Side-chain replacements in a nanobody against an SH3b domain-containing protein

The target was an SH3b domain-containing protein from Pseudonocardiaceae.

Target sequence: MKFSYRAVTAGFAVLLSAGALVAGSATASAQEPGTGASPEAGTSLACPDHRWSNHDGRTGRFFKSNSVNIRTGPSTGCTSLGHGQKSHRVRLNCWKHGVGGTWSHVQDLTTGVRGWVKNSLLVGGGANKRC

Starting nanobody sequence: QVQLQESGGGLVQPGGSLRLSCAASGSNLDGYHLGWYRQAPGKQRELVAAIYSGGSTSYADSVKGRFTISRDNAKNTVYLQMNSLKPEDTAVYYCTAVGPFSYLLYWGQGTQVTVSS

Predicted complex (target, then binder):
């Protein structure tokens, strides 16, 4: 399913206060909780723009360690969607500046989880094409 | 829309065990990545265990060997078996679901686990 680069960008609707939606960042909704008891306040400011494109495309084993968090955006303040493992096959999509350095958007081909990983946790420093 | 309800939390002595349950309604969990997160006072919420749509599982290093995530599709329920509990496992535990095309994480309301003498 090759459109995944763009489909994630379609989130919206949670219009909370405001601003959230205005961000129109299409995938912003993907990080927001769907039920009430979410402590999301820190994630919107600590979880910057997470738009991505599949510009690199290399696949291989790219996690340097086990239990690497794959996050909704390029910051440790973003929610983890799952763990990457050294044995997993990974597609590298693109990189950008985030909180604390550079981050790559990846797809874990073993689990199907897509998200952001700090480049220091990726073999070779992560993706080689900018988002 | 998915609604999630956790249960099974409580007070337990160090070394004890608890089993958390998370029942889903509104939709079938098949095809979702499911997770258990925890948040201790003053700390960031962390992913402690996940079971992915393909059936594989993962765990944070701090709980490996002690916690086991599982799912029962017939009951539309995900479980966290927590063994050898330690005081540092004290937290509110949340279950989550992320659909294959969803841009939302669905969260339960949380269940308190307290590990204390």

All structures and outcomes were computed rather than measured, with each effect judged by comparing predicted interfaces.

The first candidate carried p.Ser53Arg + p.Gly54Asn in the binder's CDR2 loop, where neither original residue had a steady target contact. It ranked higher than the start and became the current lead. The pose shifted, Arg53 grazed target Thr111, and Asn54 hydrogen-bonded to the backbone of target Thr110. An amide reaching this target loop plausibly helped, although neither replacement was tested alone.

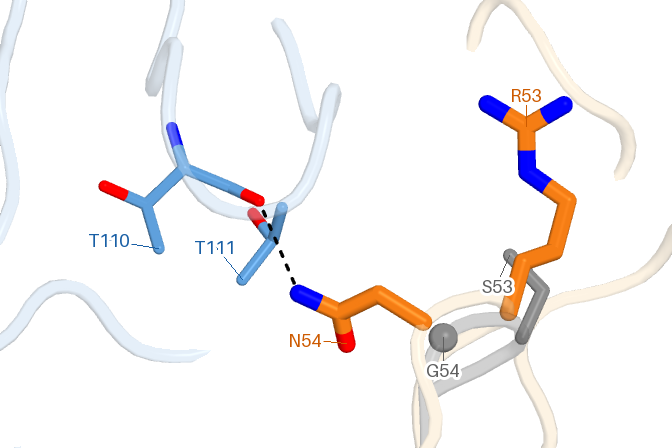
The site of p.Ser53Arg + p.Gly54Asn, with old side chains gray, new ones orange, and target Thr110 and Thr111 blue. Each close-up shows one of several predicted models, with close polar atoms joined by dashes; the description keeps to bonds found in a majority of the models.

Next, p.Asn54Phe + p.Ser58Asn changed that asparagine along with a CDR2 serine that lay against target His83 and hydrogen-bonded to it. Predicted affinity was far lower, and the current lead stayed. The binder could not be placed reliably. Phenylalanine lacks a hydrogen-bonding group and asparagine is larger than serine, so either replacement could have been responsible.

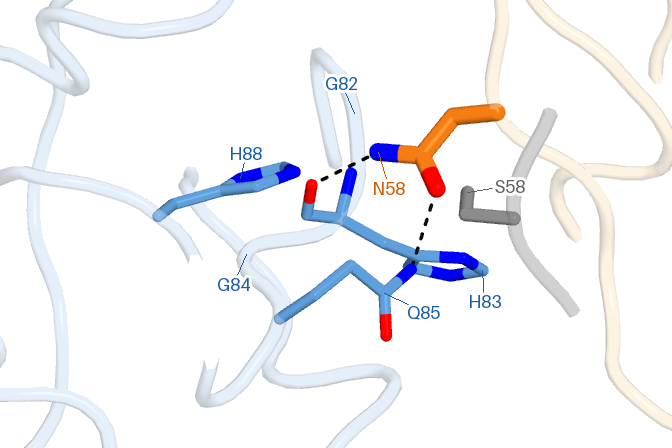
The p.Ser58Asn replacement, with target Gly82, His83, Gly84, Gln85 and His88.

In CDR3, p.Phe101Tyr added a hydroxyl to a ring that only brushed target Arg114. The ranking hardly moved, and the replacement was not kept. In a shifted pose, Tyr101 rested against that arginine and hydrogen-bonded to it through the binder backbone. Extra contacts evidently did not guarantee a gain.

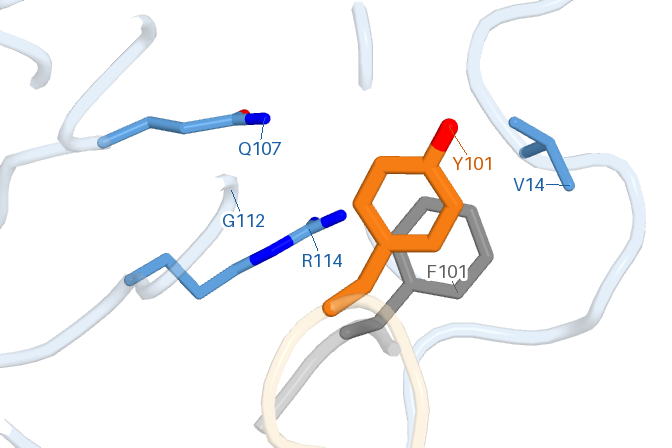
The p.Phe101Tyr replacement near target Gln107, Gly112 and Arg114, with the old binder overlaid on the new pose.

The same lightly engaged ring gave way to a small branched side chain in p.Phe101Val. This was predicted to diminish binding and was dropped. Val101 found no lasting partner, although the binder moved so that His33 met target Gly112 and Tyr103 hydrogen-bonded to the backbone of target Arg114. Since tyrosine had been tolerated, this position seemed to prefer an aromatic ring.

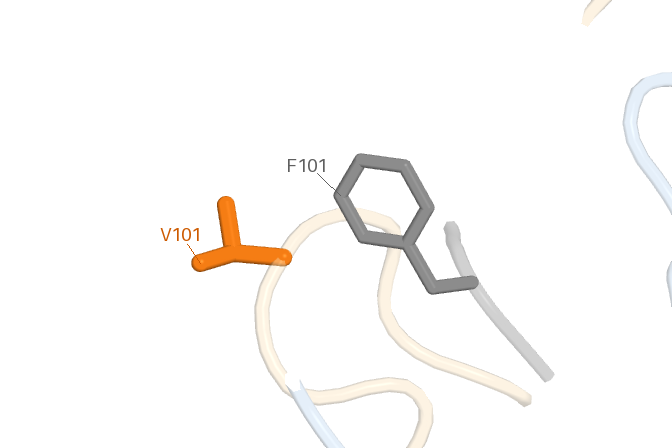
The p.Phe101Val replacement, with the old binder overlaid on the new pose and no target residue near enough to draw.

The candidate p.Ser58Asn + p.Leu105Asp altered the serine bonded to target His83 and a CDR3 leucine resting on target Leu81. It ranked far lower and was discarded. No trustworthy pose emerged. A charge beside the target's nonpolar leucine could have been costly, but Asn58 had now appeared in two steep declines and was also suspect.

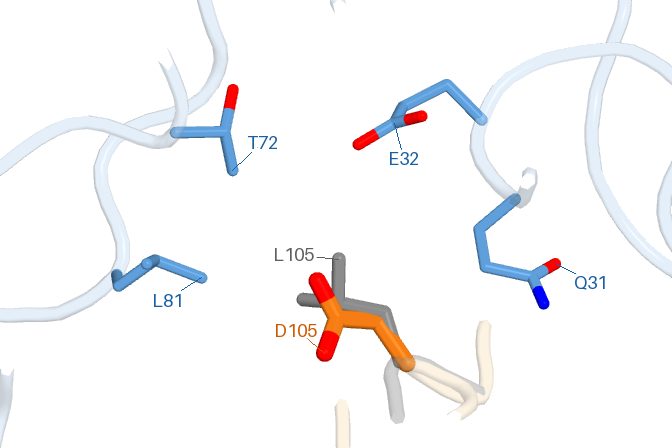
The p.Leu105Asp replacement near target Gln31, Glu32, Thr72 and Leu81, with the variant overlaid on the earlier pose.

On its own, p.Ser58Thr added a methyl group to the serine facing target His83. Predicted affinity was lower, so serine remained. Thr58 preserved both the hydrogen bond and the packing, but the pose shifted: binder Leu47 left target Ser80, binder Tyr52 left target Gly82, and the backbone of binder Tyr59 lost its bond to target Ser67. The site probably had little room for extra bulk, which would also fit the asparagine results.

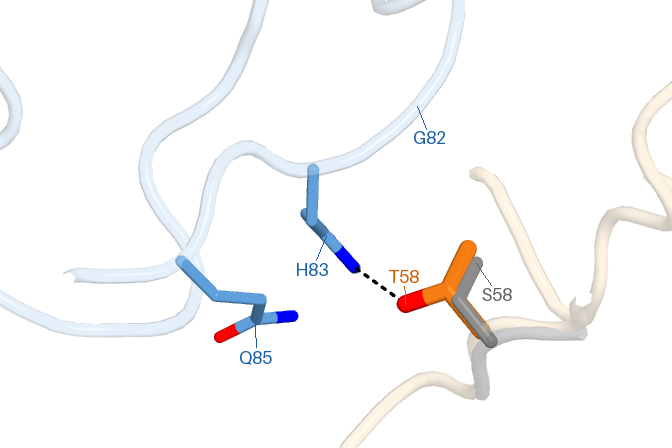
The p.Ser58Thr replacement near target Gly82, His83 and Gln85, with the old binder overlaid on the new pose.

In CDR1, p.Asn28Ile + p.Asp30Glu replaced two residues with no persistent target contacts. The candidate ranked about level with the current lead and was not adopted. Despite a shift in pose, neither new side chain engaged the target, which probably explained the indifference.

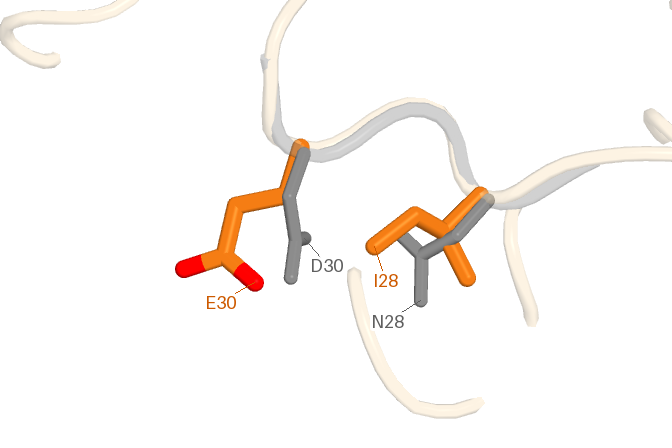
The site of p.Asn28Ile + p.Asp30Glu, with the old binder overlaid on the new pose and no target residue within drawing range.

Back in CDR3, p.Ser102Arg + p.Tyr103Ser changed a serine without a regular partner and a tyrosine that leaned on and hydrogen-bonded to target Arg114. The pair ranked lower and was set aside. Neither new residue held a target contact, and in the shifted pose binder Leu105 lost its packing against target Leu81. Removal of the ring was the likelier cause, though it was not isolated.

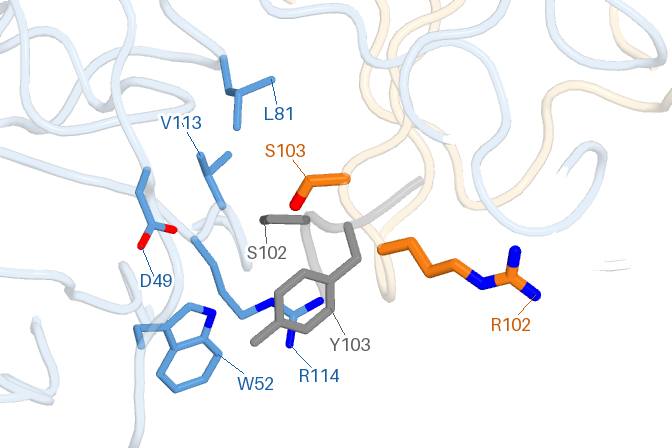
The site of p.Ser102Arg + p.Tyr103Ser, with target Asp49, Trp52, Leu81, Val113 and Arg114.

The replacement p.Val98Leu lengthened a CDR3 side chain that had only just reached target Leu81. It was predicted to boost binding, and this candidate became the current lead. Leu98 now packed against that strand residue. As the pose adjusted, binder Tyr103 also settled against target Leu81 and hydrogen-bonded to target His105. The longer side chain probably helped bury a hydrophobic patch that valine had left partly exposed.

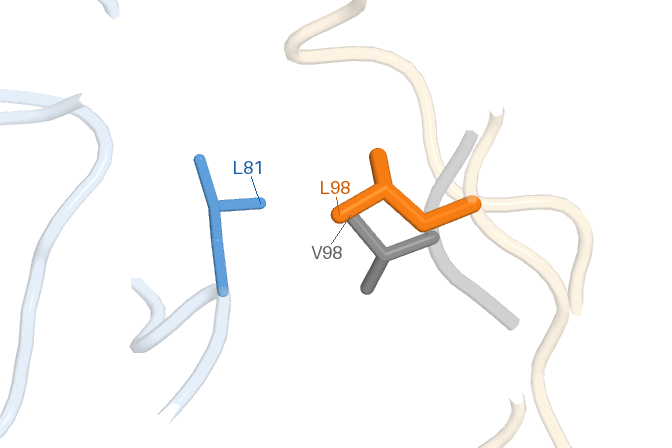
The p.Val98Leu replacement beside target Leu81.

Then came p.Tyr103Pro + p.Leu104Ile. Binder Tyr103 lay against target His50, Thr72 and Leu81 besides bonding to target His105, while binder Leu104 skimmed target Ala30. Predicted affinity was much lower, and neither replacement was retained. The binder took a different pose, with Pro103 disengaged and Ile104 just grazing target Lys2. Proline removed the ring and constrained the backbone, a plausible cause, but isoleucine could have contributed.

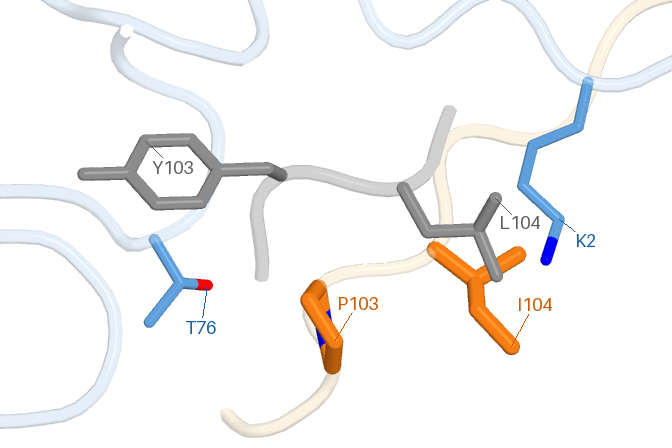
The site of p.Tyr103Pro + p.Leu104Ile near target Lys2 and Thr76, with the old binder overlaid on the new pose.

With p.Pro100Ala + p.Phe101Tyr, CDR3 exchanged a proline that had no stable contact and a phenylalanine that lightly touched target Gln107 and Arg114. This candidate ranked higher and took over as the current lead. Neither new residue touched the target consistently. In the shifted pose, binder Tyr103 traded its bond to target His105 for one to the backbone of target Arg114, and binder Leu105 loosened from target Leu81. Removing proline may have let the loop settle differently. However, the earlier neutral result for p.Phe101Tyr predated Leu98, so alanine could not take sole credit.

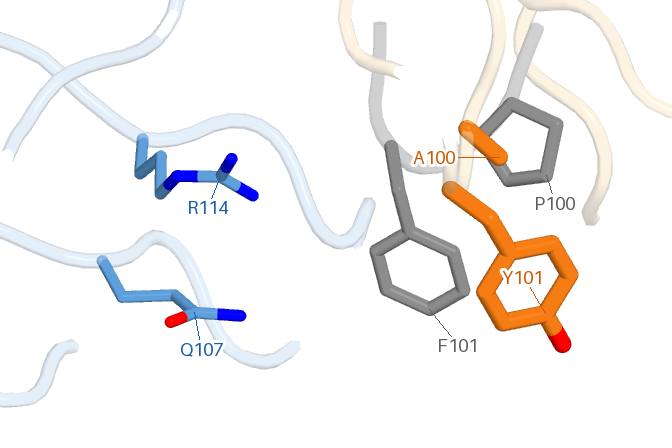
The site of p.Pro100Ala + p.Phe101Tyr, with target Gln107 and Arg114.

Another candidate combined p.Tyr52Phe + p.Leu105Ile. In CDR2, Tyr52 sat against target Gly82, Thr111 and Val113 and hydrogen-bonded to the backbone of target His83, while binder Leu105 only brushed target Thr79 and Leu81. The pair was predicted to diminish binding sharply and was rejected. Phe52 kept its contacts with target Thr111 and Val113 but lost the others, and Ile105 packed against target Leu81. The pose moved, and target Ser67 gained a bond to binder Asp61 while losing one to binder Tyr59. The missing tyrosine hydroxyl was the most likely explanation, though it was never tested separately.

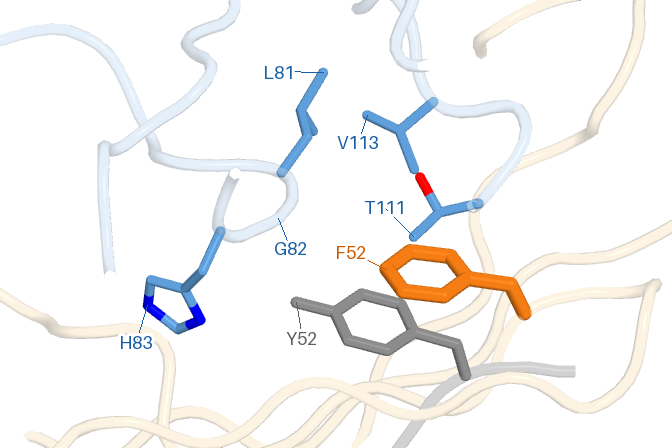
The p.Tyr52Phe replacement, with target Leu81, Gly82, His83, Thr111 and Val113.

The CDR1 pair p.His33Asn + p.Leu34Asn changed a histidine in glancing contact with target Thr111, Gly112 and Val113, and a leucine with no steady target partner. Predicted affinity was essentially unchanged, and the current lead stood. After a shift in pose, Asn33 still skimmed target Thr111 and Val113, and Asn34 remained disengaged. These positions apparently contributed little to the interface.

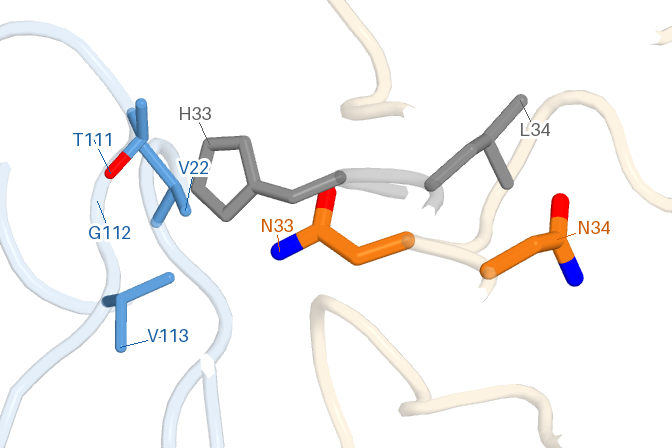
The site of p.His33Asn + p.Leu34Asn, with target Val22, Thr111, Gly112 and Val113.

In CDR2, p.Ser56Leu enlarged a residue that had faint contact with target Thr111. It ranked about the same and was not carried forward. The pose shifted and Leu56 reached target His88, Thr110 and Thr111, but presumably too lightly to bury much surface.

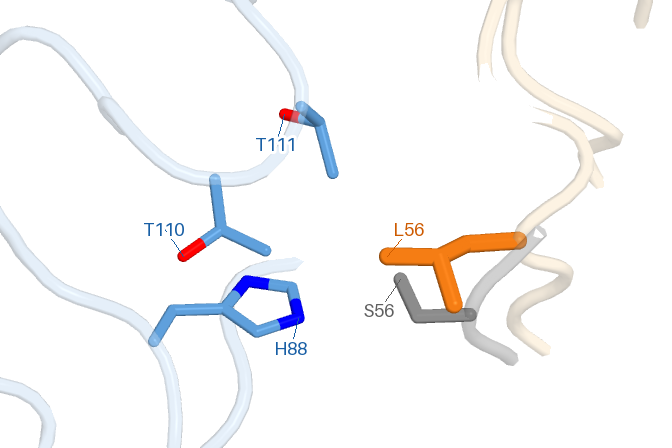
The p.Ser56Leu replacement, with target His88, Thr110 and Thr111.

The candidate p.Tyr101Phe + p.Leu104Ile restored phenylalanine where tyrosine had no lasting contact and reshaped a leucine nestled against target Ser4 and Ala30. It ranked far lower, leaving the current lead in place. The pose was too uncertain for contacts to explain the result. Both candidates containing Ile104 had fallen steeply, suggesting that branching near the backbone fitted poorly there, but each also carried another replacement.

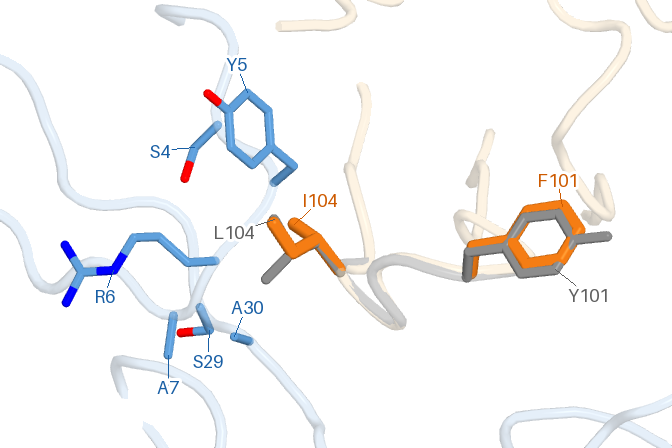
The site of p.Tyr101Phe + p.Leu104Ile near target Ser4, Ala7 and Ala30, with the variant overlaid on the earlier pose.

The best design overall carried p.Ser53Arg + p.Gly54Asn + p.Val98Leu + p.Pro100Ala + p.Phe101Tyr. It ranked far higher than the start, and its interface was predicted with confidence.

Final nanobody sequence: QVQLQESGGGLVQPGGSLRLSCAASGSNLDGYHLGWYRQAPGKQRELVAAIYRNGSTSYADSVKGRFTISRDNAKNTVYLQMNSLKPEDTAVYYCTALGAYSYLLYWGQGTQVTVSS

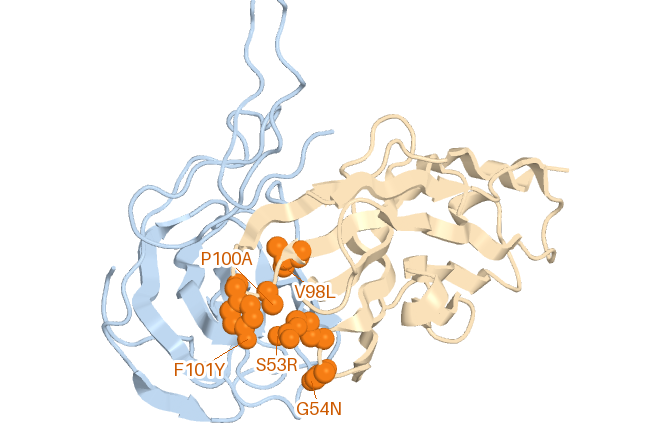
The whole final complex, with the target pale blue, the binder pale orange, and side chains that differ from the start as orange spheres.

The predictions favored a binder that covered the target from Thr79 to His83, with hydrophobic packing on Leu81 and hydrogen bonds to the nearby backbone. In CDR3, this meant leucine at 98 and tyrosine at 103 against target Leu81, with the tyrosine also bonding to the backbone of target Arg114. Leucine at 104 covered target Ser4 and Ala30, while alanine at 100 paired with tyrosine at 101 seemed to help indirectly. In CDR2, the favored residues were tyrosine at 52 and a small serine at 58, both bonding to target His83, and asparagine at 54, introduced with Arg53, bonding to the backbone of target Thr110.

The binder's framework supplied much of the remaining interface, although it was never varied. Tyr37, Leu47 and Trp107 lay along the same target stretch, Gln44 bonded to the backbone of target Thr76, and Lys64 and the Tyr59 backbone bonded to target Ser67.

The predictions argued against added bulk at binder position 58 and valine at 101. On evidence from paired replacements only, they also discouraged losing the hydroxyl at 52 or the ring at 103, and placing phenylalanine at 54, isoleucine at 104 or a negative charge at 105. The replacements tried in CDR1 and at 56 offered no clear predicted benefit.